Engineer: The target is a redox-active protein of the C_GCAxxG_C_C family, from Eubacteriales: MKRLAYKYYCEGYGCGQCIIKAADEKYGLNLNSDLLRAAGALGNGCGYGGICTALTSAIMIFGIMFDEITAKSLRITFLEDFNGKYNNFNCCSLSAKFDCGDIIEYAADIADRLIAAELEKNHSSRL

The starting binder is a nanobody, numbered sequentially along its chain: QVQLVESGGGLVQAGGSLRLSCAASRRSVNIRVMAWFRQAPGKEREFVAKILLSDGTTTYGDSVKGRFTISRDKGKNTVYLQMDSLKPEDTAVYYCAATIAVRYGERVEDYYYWGQGTQVTVSS

This is the structural model for those sequences.
Amino acid sequence: MKRLAYKYYCEGYGCGQCIIKAADEKYGLNLNSDLLRAAGALGNGCGYGGICTALTSAIMIFGIMFDEITAKSLRITFLEDFNGKYNNFNCCSLSAKFDCGDIIEYAADIADRLIAAELEKNHSSRL
Amino acid sequence: QVQLVESGGGLVQAGGSLRLSCAASRRSVNIRVMAWFRQAPGKEREFVAKILLSDGTTTYGDSVKGRFTISRDKGKNTVYLQMDSLKPEDTAVYYCAATIAVRYGERVEDYYYWGQGTQVTVSS
């Protein structure tokens, strides 16, 4: 997801849209275009520099791919990892200190690792 | 632990029919595609059929088109393979498989979850 998310960022997609398109392409989800349009509306931390849309979009992908209990558990692990590197969730604070391309890549990388591990865990327990 | 569980395999004469069943339990993953693969002795695992659980769209391998039908129980994670006009070359272990991927799904590597298999033997 990391390289794909950065590619879409370079193509001019919004922060959340990059995450959604990267997950859709990697995992073959065939997602509805309404999700992409909705993520576009949430850009720039809902227009007020609130929570980074790359983070909220990754969490939405967890809810699409997994049940609610699992998605909420992945959300906790995901946000703890991101906070460990950036010590902030807010768009205005993050964009003031860091390149949004790097933020998108890191968020995509965490999300991808957690998704892959969860899919493989279920593969093993079904055997 | 919950598994994909196949049933309905057995011995049948050429020209006969069998119906395979596969029950899947959804726990943490939103399964979107279920499929049947088969493996004859000394051969690679071969795609047989797949079904998209949301709308029932089906795809078949060339060797089984017109003879086999994949179906599902609406509202359940159960799929069936109706095998008609069976031939000795249909003799194989039949595997149920499941994945979240919609865009892919005719290759073994596209599937995350596998049943243990059920033997189908077609006698001449």
């Amino acid at each position: 997801m990391k390289r794909l998310a950065y590619k879409y960022y370079c193509e001019g997609y919004g922060c959340g849209q990059c995450i959604i398109k990267a997950a859709d392409e990697k995992y073959g989800l065939n997602l509805n275009s309404d999700l992409l349009r909705a993520a576009g509306a949430l850009g720039n931390g809902c227009g007020y520099g609130g929570i980074c849309t790359a983070l909220t979009s990754a969490i939405m992908i967890f809810g699409i791919m997994f049940d609610e209990i699992t998605a909420k558990s992945l959300r906790i692990t995901f946000l703890e990892d991101f906070n460990g590197k950036y010590n902030n969730f807010n768009c205005c604070s993050l964009s003031a200190k860091f390149d949004c391309g790097d933020i998108i890549e890191y968020a995509a990388d965490i999300a991808d690792r957690l998704i892959a591990a969860e899919l493989e865990k279920n593969h093993s327990s079904r055997l | 632990q919950v598994q994909l569980v196949e049933s309905g395999g057995g011995l049948v004469q050429a020209g006969g029919s069998l119906r395979l069943s596969c029950a899947a339990s959804r726990r943490s993953v939103n399964i979107r595609v279920m499929a049947w693969f088969r493996q004859a002795p000394g051969k690679e695992r071969e795609f047989v059929a797949k079904i998209l659980l949301s709308d029932g769209t089906t795809t078949y391998g060339d060797s089984v088109k017109g003879r086999f039908t994949i179906s599902r129980d609406k509202g359940k994670n159960t799929v069936y393979l109706q095998m008609d006009s069976l031939k000795p070359e249909d003799t194989a272990v039949y595997y149920c498989a499941a994945t979240i991927a919609v865009r892919y799904g005719e290759r073994v590597e596209d599937y995350y979850y596998w049943g243990q298999g059920t033997q189908v033997t077609v006698s001449s």

How does it sit?

Analyst: Structures and changes in binding here are all predicted, not measured. The binder's CDR1 lies along target I64 to D67, where a helix runs into a loop, and reaches L119 and N122 on another helix. CDR3 covers target D24 to N30, also touching M65 and the stretch from L119 to H123.

Engineer: How does S28K affect recognition of the target?

Analyst: Predicted recognition suffers. In CDR1, serine hydrogen-bonds to target N122 and pairs its backbone with that of D67. Lysine keeps only the backbone pairing, so the lost bond may be the cost here.

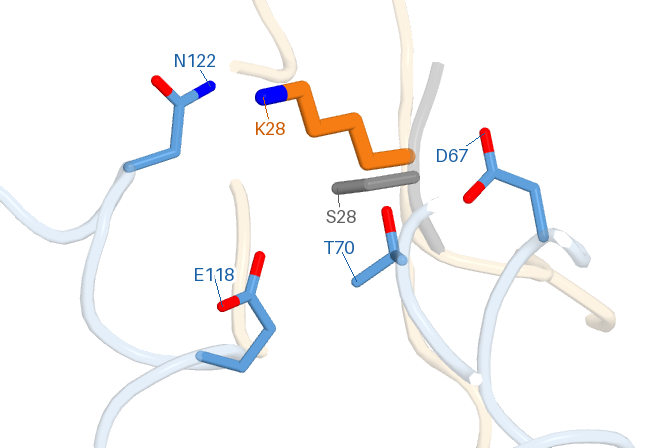
S28K near target D67, T70, E118 and N122, with the old side chain gray, the new one orange and target residues blue. Each close-up shows one of several predicted models, with close polar atoms joined by dashes; the text follows the consensus of the predictions, so the two can differ.

Engineer: Assess whether A101R damages binding.

Analyst: It doesn't; predicted binding improves, making this the running best. The CDR3 alanine only grazes target Y27 and G28. Arginine lies against both and hydrogen-bonds to the backbone of K26. Its length and positive charge plausibly suit this helix end, where backbone carbonyls tend to be exposed.

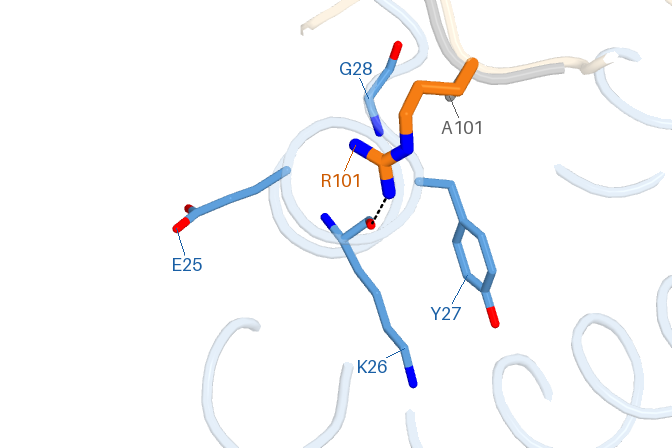
A101R beside target E25, K26, Y27 and G28.

Engineer: Is N30D an upgrade over the running best?

Analyst: No, it's a large predicted downgrade. The binder's asparagine rests on target M65, pairs backbones with it, and hydrogen-bonds to the backbone of I64. With aspartate, no reliable pose emerges. A negative charge may be unwelcome so close to carbonyl oxygens and a greasy methionine.

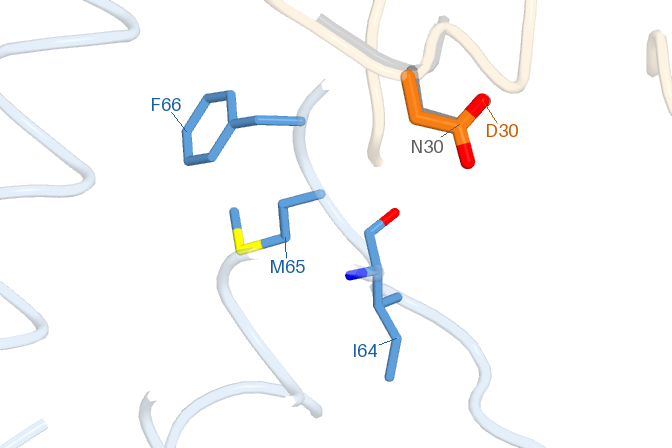
N30D beside target I64, M65 and F66.

Engineer: Does I100Q/V102T/Y112M/Y113N weaken or strengthen the grip?

Analyst: It greatly weakens the modelled grip, leaving the binder's placement uncertain. In the running best's CDR3, I100 nestles against target L29 and M65, V102 against L29 and N30, and Y112 against L119, while Y113 is peripheral. Trading hydrophobic and aromatic surface away could hurt, but no single edit can be blamed.

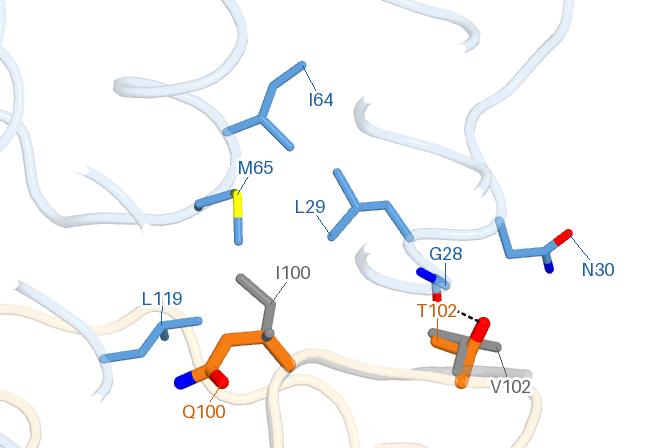
V102T and I100Q among target G28, L29, N30, I64, M65 and L119.

Engineer: How would Y112R change the interaction?

Analyst: It is predicted to weaken it sharply. Tyrosine leans on target L119, and its backbone hydrogen-bonds to H123. Arginine loses that bond but touches both residues and forms a salt bridge with E120, while binder Q1 gains a bond to N122. These contacts don't explain so large a drop, though the ring may suit the leucine better than a flexible, charged chain does.

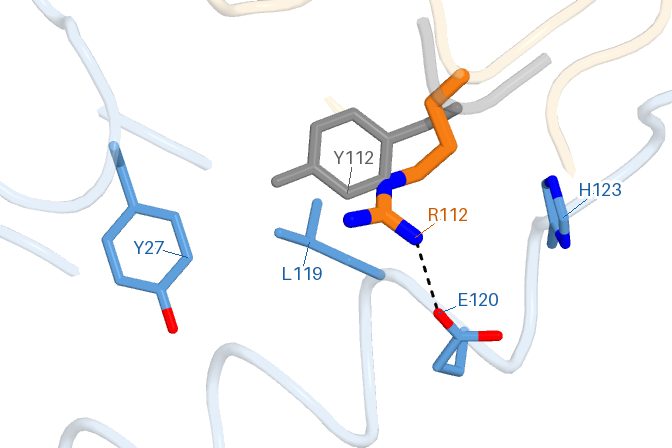
Y112R near target Y27, L119, E120 and H123.

Engineer: What does V102H do to recognition?

Analyst: Predicted recognition suffers badly. Valine sits against target L29 and N30 while its backbone pairs with G28. The histidine design has no dependable pose. A larger, more polar ring may not fit where the two backbones come so close.

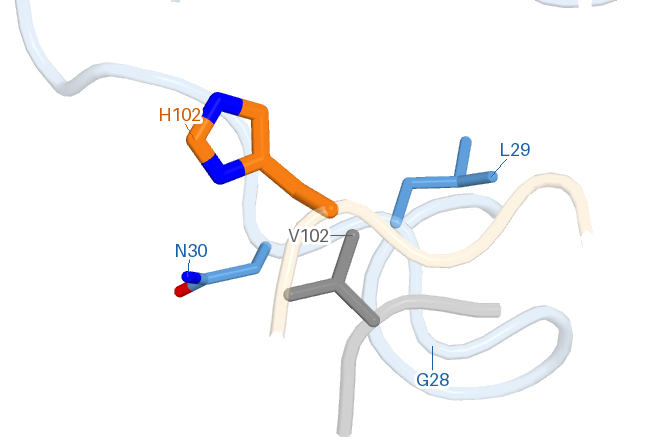
V102H beside target G28, L29 and N30.

Engineer: Assess whether R101E damages binding.

Analyst: It does; computed binding falls steeply. Glutamate still touches target Y27 but gives up arginine's contact with G28 and its bond to the K26 backbone, although binder Q1 gains a bond to N122. Neither alanine nor glutamate has a side-chain hydrogen-bond donor, which supports the idea that this helix end favors one.

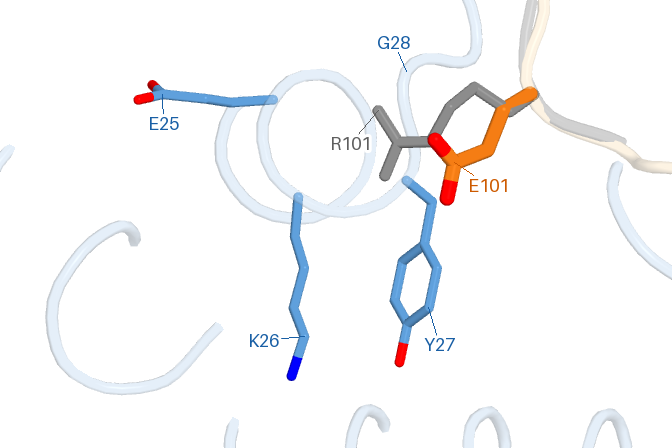
R101E beside target E25, K26, Y27 and G28.

Engineer: Is R27G an upgrade?

Analyst: No, it's predicted to be a sideways move, and the running best stays. Arginine and glycine alike only brush target D67, suggesting that this CDR1 side chain contributes little. Binder S28 picks up contact with target T70 and a hydrogen bond to E118, with no clear benefit.

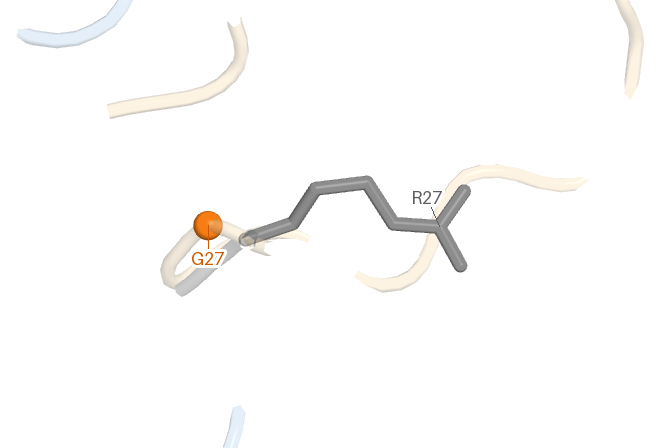
R27G, with no target residue close enough to be drawn.

Engineer: Does V29S/Y111E/Y112F/Y113A loosen or tighten the grip?

Analyst: It loosens the predicted grip severely, and no convincing pose remains. Binder V29 had been lying against target F66 and L119, and Y112 against L119, with Y111 and Y113 at the fringe. Serine would cover that hydrophobic patch poorly, but its effect can't be separated from the tyrosine replacements.

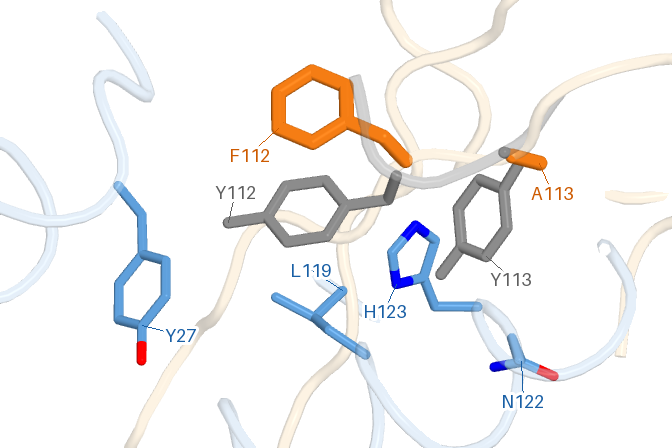
Y112F and Y113A, laid onto the earlier design's pose, near target Y27, L119, N122 and H123.

Engineer: How would R27E/S28K/N30V/I100P change the interaction?

Analyst: It is expected to strengthen it, and all four edits enter the running best. Binder V30 gives up asparagine's bond to target I64, but keeps the backbone pairing with M65 and now rests on F66 as well as M65. Binder R32 switches its hydrogen bond from the backbone of target L29 to that of I64. P100 only skims L29 and L119, whereas isoleucine sat against L29 and M65. E27 stays marginal, and K28 keeps the D67 backbone pairing.

Valine plausibly suits the hydrophobic surface, but no edit earns individual credit. S28K hurt alone in the starting design, so it may simply be tolerated here.

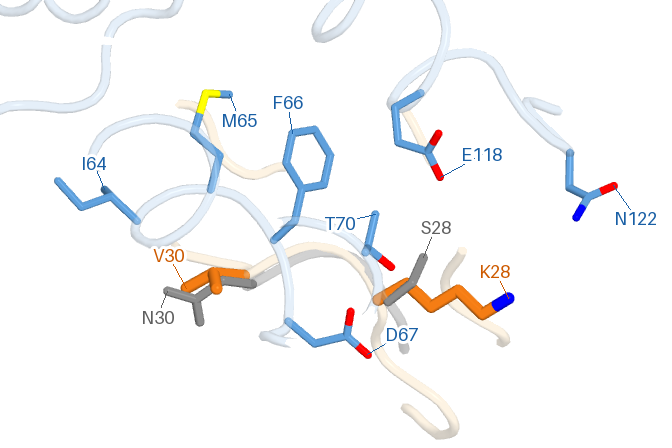
N30V and S28K near target I64, M65, F66, D67, T70, E118 and N122.

Engineer: What is the effect of Y111N on recognition?

Analyst: Recognition is predicted to suffer greatly, with no trustworthy pose. In the running best, Y111 bonds to target H123 through its own backbone, which asparagine could also do. That contact doesn't explain the loss; perhaps the ring supports the shape of CDR3.

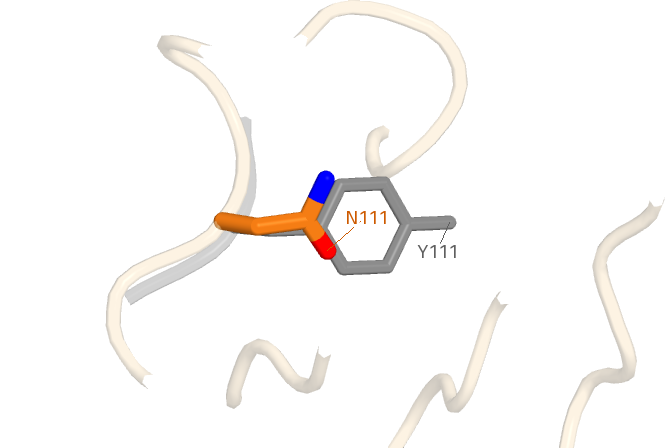
Y111N, with no target residue near enough to appear.

Engineer: Assess whether R103Y damages binding.

Analyst: It does; modelled binding suffers. This CDR3 arginine forms a salt bridge with target D24 and also bonds to its backbone. Tyrosine keeps the G28 backbone pairing and a hydrogen bond to target N30, but loses D24 entirely. A neutral ring probably can't replace a positive charge facing that aspartate.

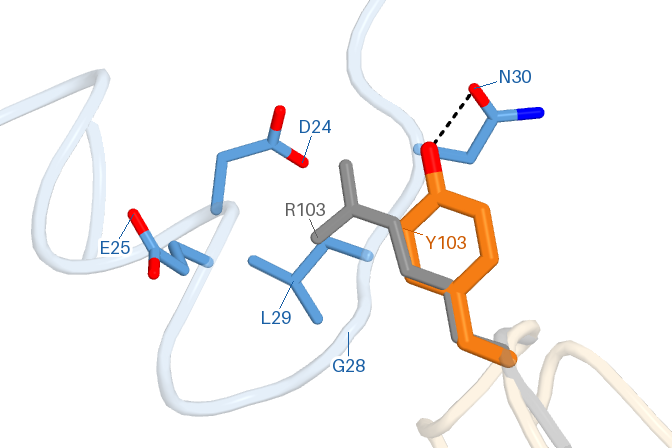
R103Y beside target D24, E25, G28, L29 and N30.

Engineer: Is E27R/K28Y/V29M/Y113M an upgrade?

Analyst: No, it's a major predicted downgrade. Binder Y28 adds contact with target F66 and hydrogen bonds to N122 and the E118 backbone, while position 27 stays marginal. However, M29 keeps only L119, losing valine's contact with F66, and M113 loses tyrosine's bond to the L119 backbone. Those losses may outweigh the gains, though the edits can't be judged separately.

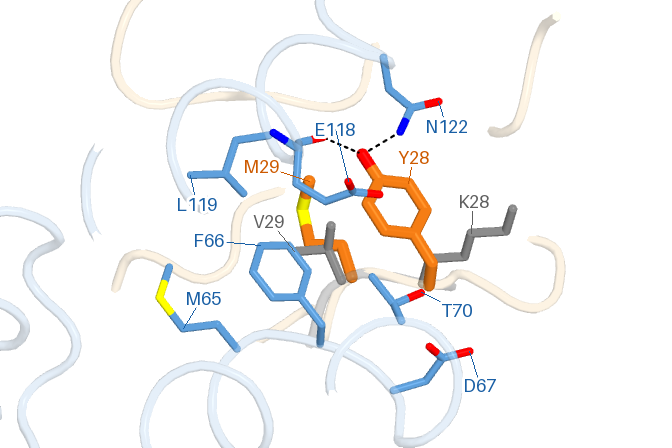
K28Y and V29M among target M65, F66, D67, T70, E118, L119 and N122.

Engineer: Does Y104G weaken or strengthen the grip?

Analyst: It strengthens the predicted grip and becomes the running best. Y104 touched target E25 and G28 at the start, but by now has no lasting contact, and neither does glycine. The contacts therefore offer no explanation. Glycine might let CDR3 bend more comfortably next to R103.

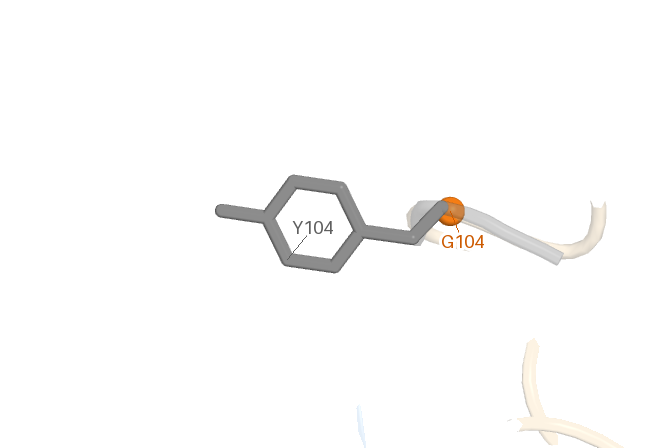
Y104G, with no target residue close enough to be shown.

Engineer: How would R32K change the interaction?

Analyst: It would weaken it, by prediction. The CDR1 arginine bonds to the backbone of target I64, while lysine holds no stable contact. Binder Q1 also trades its contacts with E118 and K121 for one with N122, and R103 gains contact with target N30. Since the charge is unchanged, arginine's reach and broad hydrogen-bonding group probably matter.

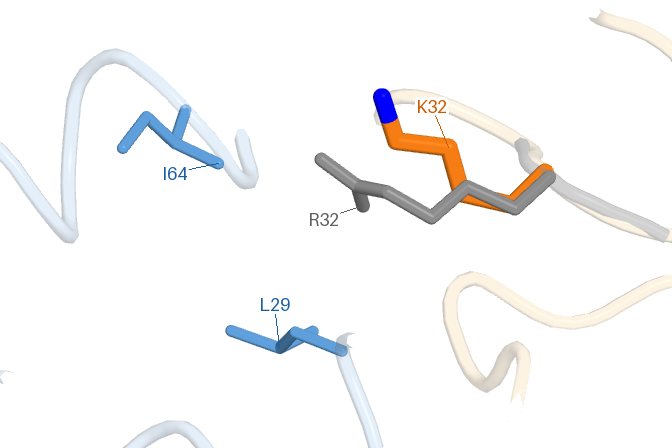
R32K near target L29 and I64.

Engineer: Which design is best overall?

Analyst: The one carrying R27E/S28K/N30V/I100P/A101R/Y104G, predicted to bind far better than the start, with a confidently modelled interface: QVQLVESGGGLVQAGGSLRLSCAASREKVVIRVMAWFRQAPGKEREFVAKILLSDGTTTYGDSVKGRFTISRDKGKNTVYLQMDSLKPEDTAVYYCAATPRVRGGERVEDYYYWGQGTQVTVSS

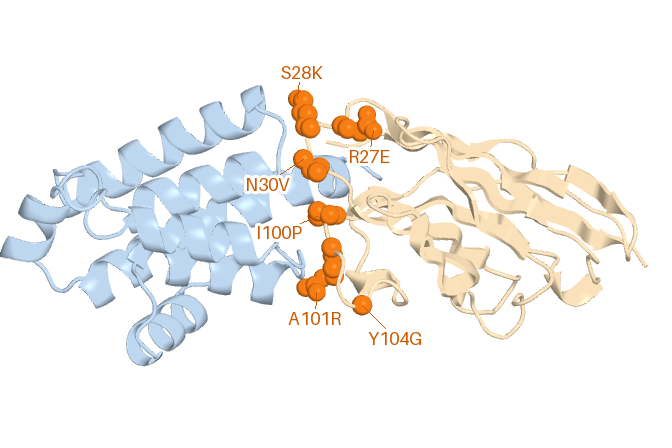
The whole final complex, with the target pale blue, the binder pale orange and side chains that differ from the start as orange spheres.

Engineer: What does this target want from a binder?

Analyst: The predictions favor backbone pairing from binder positions 28, 30 and 102 to target D67, M65 and G28, with R103 also pairing with G28. Around that, they favor arginines: R101 for the K26 backbone, R103 for D24, and R32 for the I64 backbone. Compact valines at 29, 30 and 102 cover target F66, L119, M65 and L29, although the support for V29 and V30 comes only from combined edits. Y112 and Y113 meet L119, and Q1 reaches E118.

They also favor keeping tyrosine at 111 and using glycine at 104, for reasons the contacts leave open, while position 27 looks tolerant. They argue against acidic residues at 30 or 101, histidine at 102, tyrosine at 103, lysine at 32, and swapping the rings at 111 or 112 for polar side chains, even when a new salt bridge results.